The target, a peptidyl-prolyl cis-trans isomerase from Bacteroidia, poses a problem of mixed chemistry. Its site spreads aromatic and aliphatic side chains across strands and loops, among acidic residues and exposed backbone groups, so a binder has to cover greasy surface without stranding polar atoms away from water. The structures and binding effects described here were all computed, and none was measured.

Target sequence: MKITKDSYVTCEYELYTGSGKEEIVEKATPEAPLALIVGAGFLLEAFEKQLMGLEAGDKFDFTLTPEEAYGEVSDAYVLELEKELFKNDKGEFHSDVVYEGNAVPMLDNQGNQLVGIVEKVGDDTVTMNFNHPLAGQTLHFVGSVLEARPATEEDRQRLTAQFSGHAGGCCGDDHDHEGGCSCCSGCH

Starting minibinder, 64 residues: RRRLLRRWYRALGRAMRAPGVVSPSDVRRLEGQRMALAPRAERAIRRLVEERRAGSLRLVPPEQ

Predicted starting complex, target first:
């Protein structure tokens, strides 16, 4: 069955930077494949377009420009953050996590998950780079389609839950889980 | 660059676990979905910068 919008697709691939196969930077295998629903908004749109019309067993070999992928490197995403953000209640700086070259998990006030790479730990600030590690890179994907079929509601629910960051709540409100008025218990 | 990308994905997975408990098997499932995770983080930083909310950033607490 040919891949179209709303297809459930699994694939394996190797990802290289540049148009050649000089350095593999990411891999999805048949045992831990990439799974997607075409048009669901989880993946790079340009990647999904390359899968359109393929079938299970088909191979693919294509490149994406930075614009089609993770964009160009932007200085706007290199932030000077106050060192106070990284101190405990005793004023002790989390040097075990916040050090040059480390990837630091962070949250914003809306619960969005972010990762910064520490570029410098200064006297009063930490220089954090929030660009994707592959920003500015041409991406070369080589792989094959493992499965292609119409997506089910179960597929949609499973994939959505995988990336929601919600642990057990359909509305994302932990405090009302026992109260019974959350979206799970309130949806009589 | 591969090592940096692996660290990046591992850190993102820890940020996703911050509001709740995610088992080691859940982490392994996310490893296969790495490319699906990246656009969300990219959109989040873009919005945060556009909305001038960098001061709202908080460290995800170290594992306990």
């Amino acid at each position: 069955m040919k891949i179209t919008k709303d297809s459930y697709v699994t694939c394996e691939y190797e990802l290289y930077t540049g148009s050649g196969k000089e350095e593999i930077v990411e891999k999805a295998t048949p045992e831990a494949p990439l799974a997607l629903i075409v048009g669901a908004g989880f993946l790079l749109e340009a990647f999904e377009k390359q899968l359109m019309g393929l079938e299970a067993g088909d191979k693919f070999d294509f490149t994406l420009t930075p614009e089609e992928a993770y964009g160009e490197v932007s200085d706007a995403y290199v932030l000077e953050l106050e060192k106070e953000l990284f101190k405990n209640d005793k004023g002790e700086f989390h040097s075990d996590v916040v050090y040059e070259g480390n990837a630091v998990p962070m949250l914003d006030n809306q619960g969005n998950q972010l990762v910064g790479i520490v570029e410098k730990v200064g006297d009063d600030t930490v220089t954090m780079n929030f660009n994707h590690p592959l920003a500015g890179q041409t991406l070369h994907f080589v792989g094959s389609v493992l499965e292609a079929r119409p997506a089910t509601e179960e597929d949609r629910q499973r994939l959505t839950a995988q990336f929601s960051g919600h642990a057990g709540g359909c509305c994302g409100d932990d405090h009302d889980h026992e109260g019974g008025c959350s979206c799970c218990s309130g949806c009589h | 660059r591969r090592r940096l990308l692996r660290r990046w994905y591992r850190a993102l997975g820890r940020a996703m676990r911050a509001p709740g408990v995610v088992s080691p098997s859940d982490v392994r499932r996310l490893e296969g979905q790495r490319m699906a995770l990246a656009p969300r983080a990219e959109r989040a930083i873009r919005r945060l910068v556009e909305e001038r909310r960098a001061g709202s950033l908080r460290l995800v607490p170290p594992e306990q």

In the starting model, the binder's first helix lay across target P105, V115 and P133, its third helix ran past target F47, Y70 and Y77, and its tail followed the target strand from P105 to L107. Each mutant was made from the current lead, initially this design, and compared with it. All replacements were in the binder.

## Mutant 1: A38->S/R58->L

A38, in the third helix, rested against target Y70 and H132, while R58 in the tail shared a backbone hydrogen bond with target L107. The mutant ranked far lower and was dropped. It could not be placed reliably on the target, so its contacts were unknown. A hydroxyl may have been costly to bury at position 38, or leucine may have suited the tail poorly, but the two effects could not be separated.

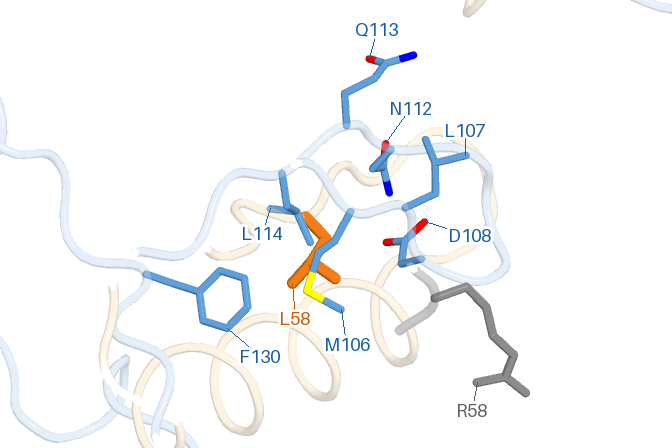
R58->L laid onto the earlier design's pose, with the old side chain gray, the new one orange and target residues, including M106, L107 and D108, blue. In every panel, a dashed line is a polar contact in that particular model; the description keeps to bonds found in a majority of the models.

## Mutant 2: R34->P/R58->K

R34, at the start of the third helix, only grazed target E26, and R58 made its backbone bond to target L107. This pair was predicted to be highly deleterious, and the starting design stayed. No trustworthy binding position emerged. Lysine preserves arginine's charge, whereas proline restricts the backbone and removes its amide hydrogen, which made R34->P the likelier cause on chemical grounds.

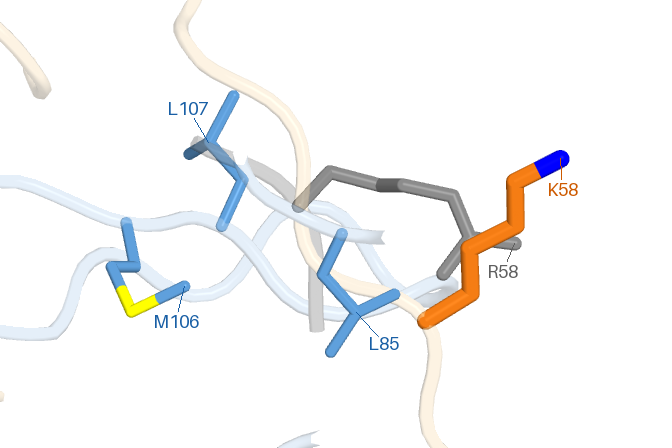
R58->K laid onto the earlier design's pose, beside target L85, M106 and L107.

## Mutant 3: E42->M/L59->F

E42 in the third helix hardly reached target Y77, and L59 in the tail lay against target F86 and H94. The mutant was predicted to bind more tightly and became the current lead. M42 settled against target Y70, while F59 kept leucine's partners and added target V97, V98 and V104. Binder R46 also gained contact with target Y77, and binder P62 with target V97. Both replacements plausibly buried more nonpolar surface, so neither could take sole credit.

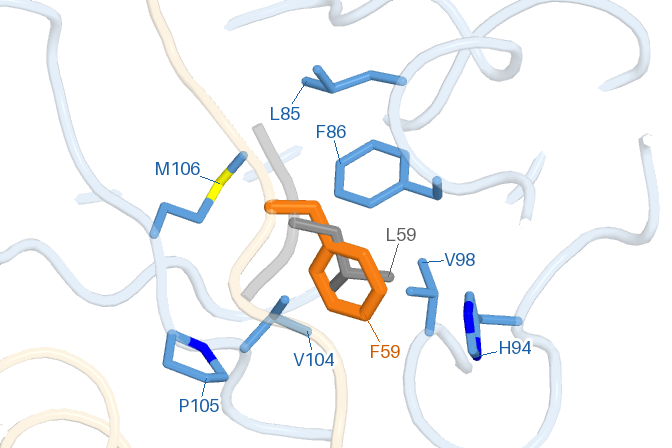
L59->F among target F86, H94, V98 and V104.

## Mutant 4: P19->A/R40->M

P19 in the first helix had no lasting target contact. R40 in the third touched target F42 and hydrogen bonded to the backbone of target F163. Together the replacements were predicted to be helpful, and both were carried forward. A19 now met target Q113, and M40 lay against target F163 without the hydrogen bond. Alanine may have regularized the helix end, or methionine may have suited the aromatic surroundings better than a charge did.

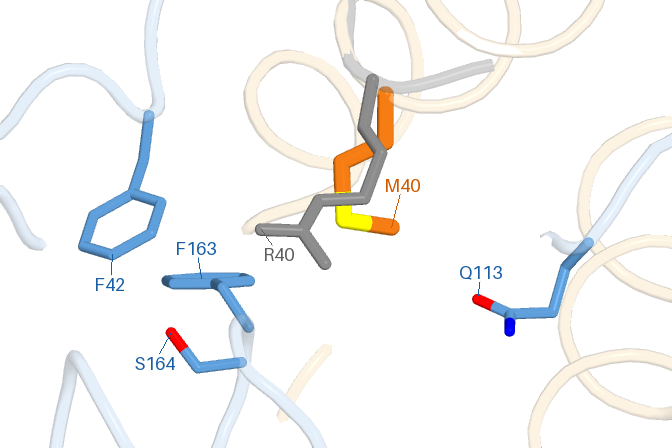
R40->M near target F42, F163 and S164.

## Mutant 5: W8->E/V60->M

W8 in the first helix covered target V115, I117, H132 and P133. V60 in the tail touched target P105, M106 and L107 and made a backbone hydrogen bond to the first of these. The combination was predicted to be very harmful and was discarded. The model gave no dependable placement. Putting a carboxylate where an indole had covered a largely nonpolar patch seemed the greater insult, although losing the strand-favoring valine could also have mattered.

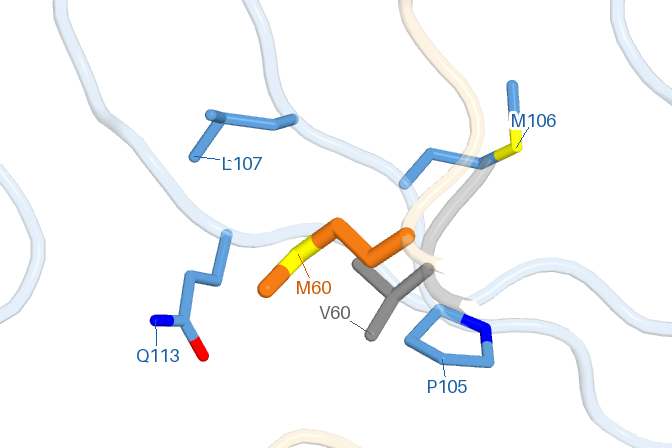
V60->M with target P105, M106, L107 and Q113.

## Mutant 6: F59->Y

F59 sat among target F86, H94, V97, V98 and V104. Adding a hydroxyl was predicted to be neutral, and the current lead kept phenylalanine. Y59 retained target F86, H94 and V104 but lost the other valines, and binder P62 slipped off target H94. Either aromatic ring apparently filled enough of this pocket.

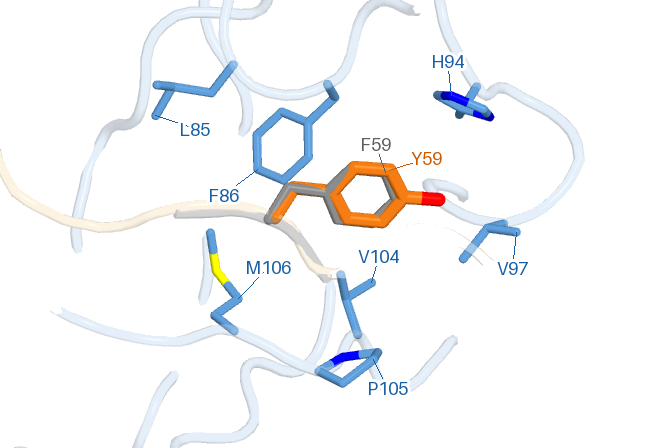
F59->Y among target F86, H94, V97 and V104.

## Mutant 7: L57->I

L57 in the tail nestled against target L81, M106, D108 and F130. Its isomer ranked about the same and was not adopted. I57 exchanged target D108 for L114, while binder A44 lost target L114 and binder S56 lost its hydrogen bond to the target N109 backbone. Hydrophobic bulk seemed to matter more here than the position of the branch.

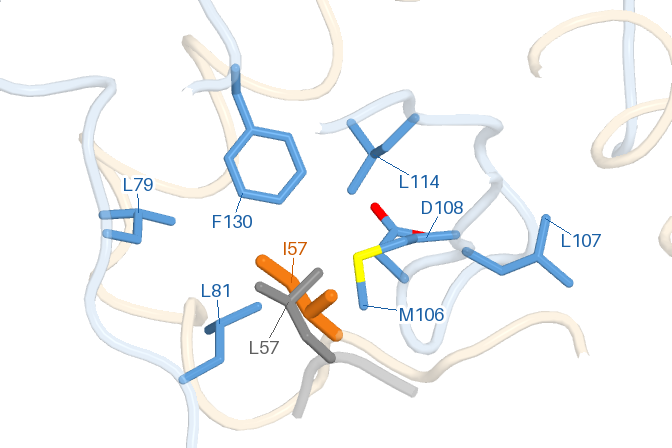
L57->I surrounded by target L81, M106, L114 and F130.

## Mutant 8: A18->S/R58->K

A18 in the first helix just brushed target L107, the residue to which R58 was bonded through its backbone. The pair was predicted to be harmless but offered no gain, so the current lead stood. S18 and K58 reproduced those contacts, as expected for a bond that did not use the side chain. This tolerance of lysine pointed further toward R34->P as the trouble in mutant 2, though the background had since changed.

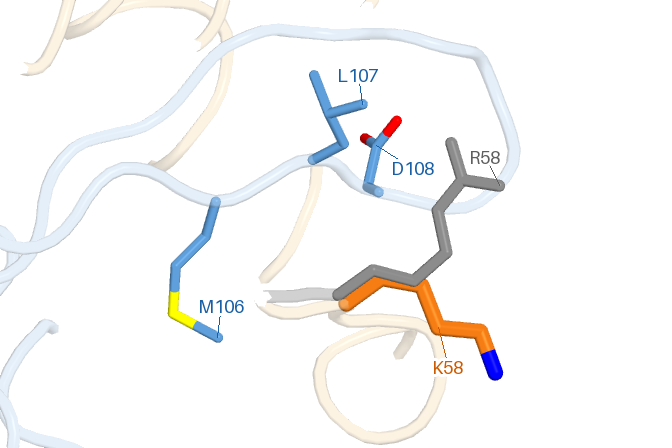
R58->K alongside target M106, L107 and D108.

## Mutant 9: Q33->F/I45->L

Q33, in the loop before the third helix, touched target L34, A35 and F163 and hydrogen bonded to the target A35 backbone. I45 lay against target Y77, L114 and F130. Predicted binding was weaker, and neither replacement was kept. F33 touched target Q162 and F163 but could not make the hydrogen bond, and L45 no longer reached target L114. Either loss could have been responsible, and a new salt bridge from binder R34 to target E26 evidently did not compensate.

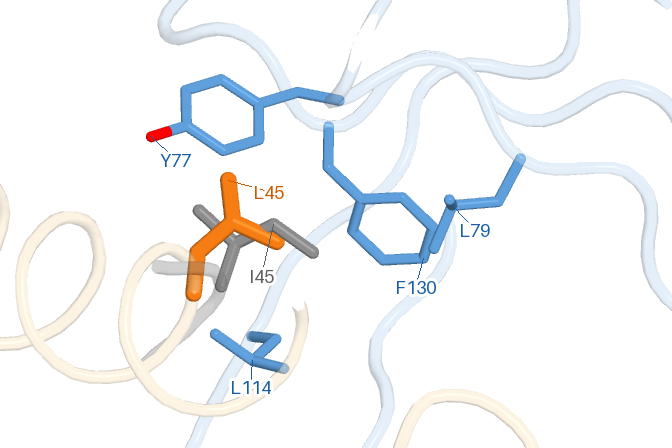
I45->L facing target Y77, L79, L114 and F130.

## Mutant 10: V49->N

V49, late in the third helix, leaned on target Y77. Asparagine ranked lower, so valine stayed. N49 still touched that ring, but contacts shifted elsewhere: binder R47 gained a hydrogen bond to target N112, for example, while binder L4 and A36 lost target P133 and L43, respectively. A polar amide was probably a poorer partner for the tyrosine than valine's methyl groups.

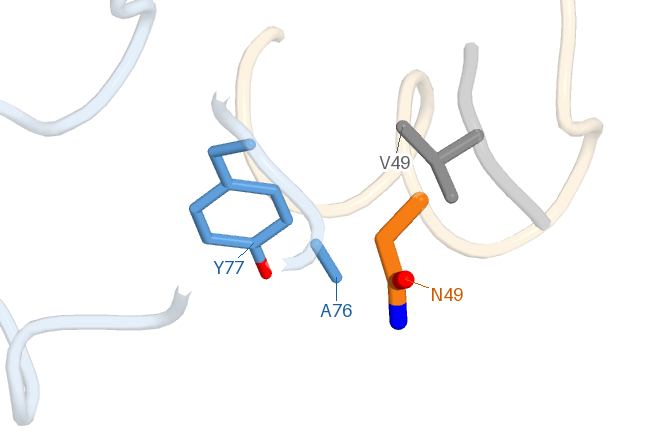
V49->N next to target A76 and Y77.

## Mutant 11: M35->Y/V49->L

M35 in the third helix reached in among target L43, F47 and F141, and V49 met target Y77. The mutant was predicted to bind much more weakly and was set aside. Y35 had left the hydrophobic cluster and only skimmed target Y70, whereas L49 kept target Y77 and added A76. Although neither replacement was tested alone, this suggested that a rigid phenol could not fit where flexible methionine had.

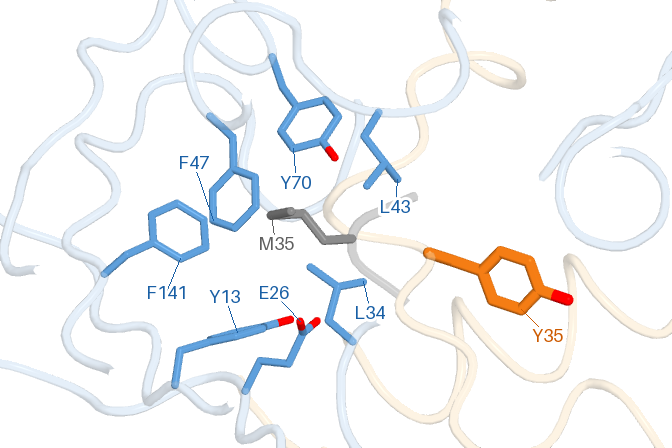
M35->Y with target L43, F47, Y70 and F141.

## Mutant 12: A38->L/I45->E

A38 touched target Y70, and I45 occupied the patch formed by target Y77, L114 and F130. These replacements were predicted to be strongly deleterious, leaving the current lead in place. L38 added contact with target L44, but E45 made only glancing contacts with the patch and with target N131 and H132. The cost of burying a charge was a likely reason, though crowding by the larger residue at position 38 could not be excluded.

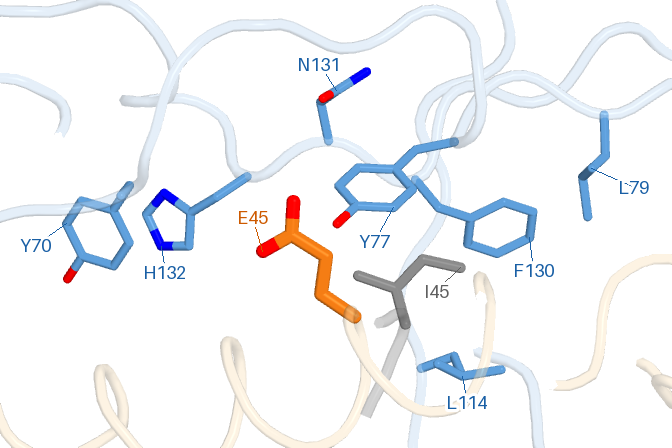
I45->E near target Y77, L114, F130, N131 and H132.

## Mutant 13: L48->K/F59->Y

L48 in the third helix lay against target D108, and F59 filled the pocket by target F86 and H94. The mutant ranked far lower and went no further. K48 touched target L114 and formed no salt bridge with the aspartate, while Y59 kept most of the ring's contacts. Because F59->Y alone had been neutral, L48->K was implicated, alone or in combination, perhaps because it brought a charge against nonpolar surface.

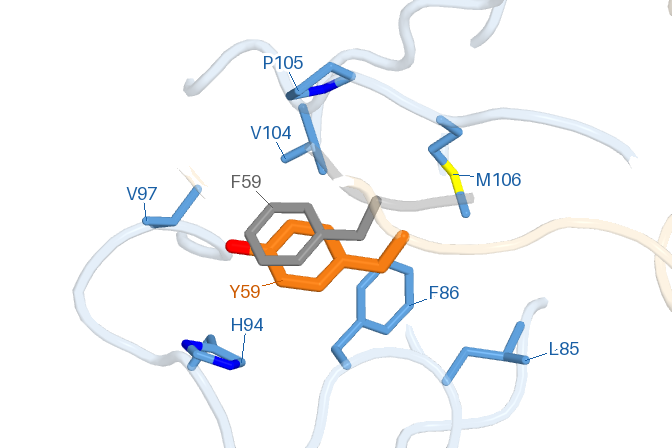
F59->Y beside target F86, H94, V97 and V104.

## Mutant 14: A15->L

A15 in the first helix sat close against target P105 and Q113. Leucine was predicted to be harmful and was not retained. L15 additionally reached target L107, but binder L12, M16 and A19 all lost touch with target Q113. The larger side chain appeared to have propped the helix away from the surface, gaining contact at its neighbors' expense.

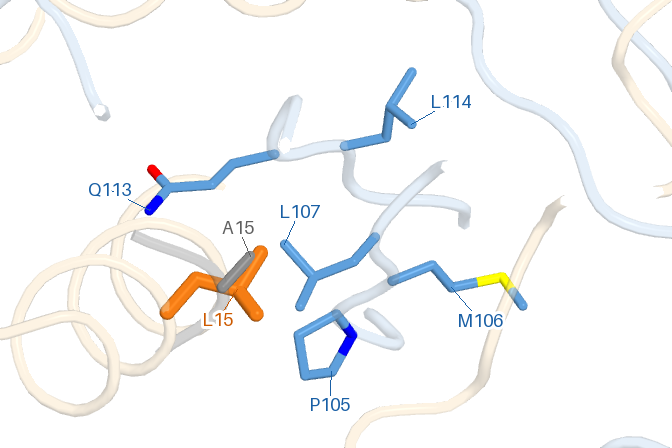
A15->L opposite target P105, L107 and Q113.

## Mutant 15: P39->V

P39, within the third helix, rested on target L43 and L44. With valine, the binder was predicted to bind much more tightly, and this mutant became the current lead. V39 touched the same leucines, so its own contacts did not explain the gain. Elsewhere, binder Y9 gained a hydrogen bond to target H132 and binder V21 met target F163, although binder A36 lost target L43. Restoring a backbone amide hydrogen may have steadied the helix while keeping a nonpolar side chain on the leucines.

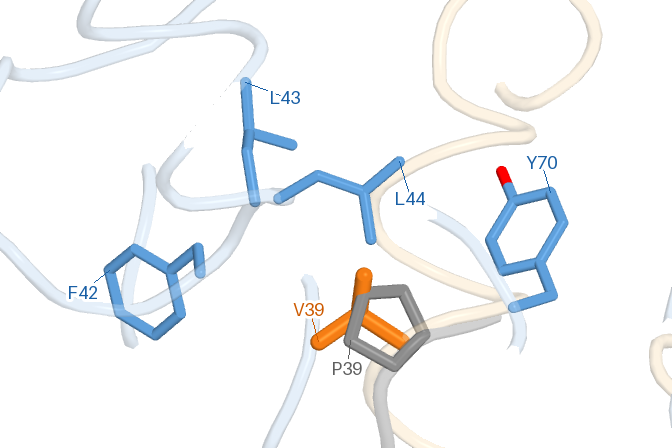
P39->V with target F42, L43, L44 and Y70.

## Mutant 16: W8->I

W8 spanned target V115, I117, H132 and P133. Isoleucine ranked far lower, so tryptophan remained. I8 kept the nonpolar partners but lost target H132, and binder Y9 lost its hydrogen bond to that histidine. Taken with mutant 5, this suggested that the patch needed the broad indole ring and that hydrophobicity alone was insufficient.

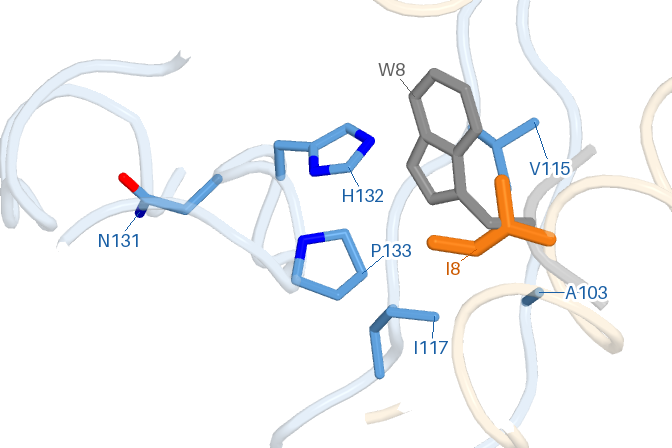
W8->I over target V115, I117, H132 and P133.

## The final design

The best design was mutant 15, which carried P19->A/P39->V/R40->M/E42->M/L59->F. It ranked far higher than the start, and its interface was predicted with confidence.

Final sequence: RRRLLRRWYRALGRAMRAAGVVSPSDVRRLEGQRMALAVMAMRAIRRLVEERRAGSLRFVPPEQ

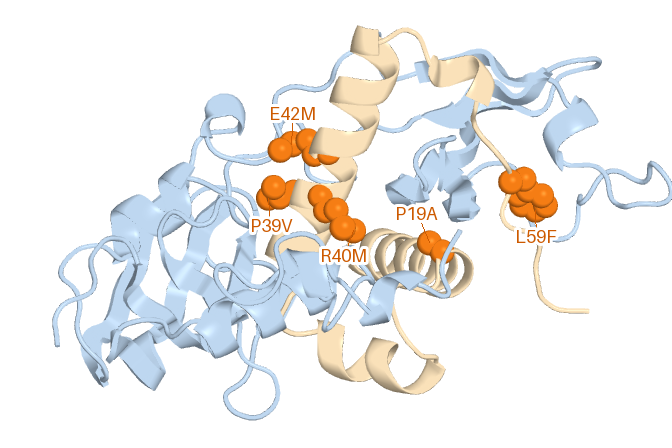
The whole final complex, with the target pale blue, the binder pale orange and the side chains that differ from the start as orange spheres.

## What this target wants from a binder

In the binder's first helix, the predictions favored tryptophan at position 8, over target V115, H132 and P133, and a small residue at 15 that let the helix lie close to target Q113. In the tail, they favored a branched aliphatic residue at 57 and an aromatic ring at 59, beside target F86 and H94. Binder positions 58 and 60 held the target strand through backbone hydrogen bonds, with arginine or lysine acceptable at 58.

Along the third helix, the favored face was nonpolar: methionine at 35 by target F47 and F141, valine in place of proline at 39 on target L43 and L44, isoleucine at 45 and valine at 49 on target Y77, and leucine at 48. The best design also had alanine at 38 and methionine at 42 against target Y70, and a hydrogen-bonding glutamine at 33 just before the helix. Apart from positions 39 and 49, the evidence in this region came from paired replacements and was less certain.

The predictions argued against charged or polar groups on these hydrophobic patches, extra bulk at close-fitting positions such as 15 and probably 35, a smaller side chain at 8, and proline in the third helix.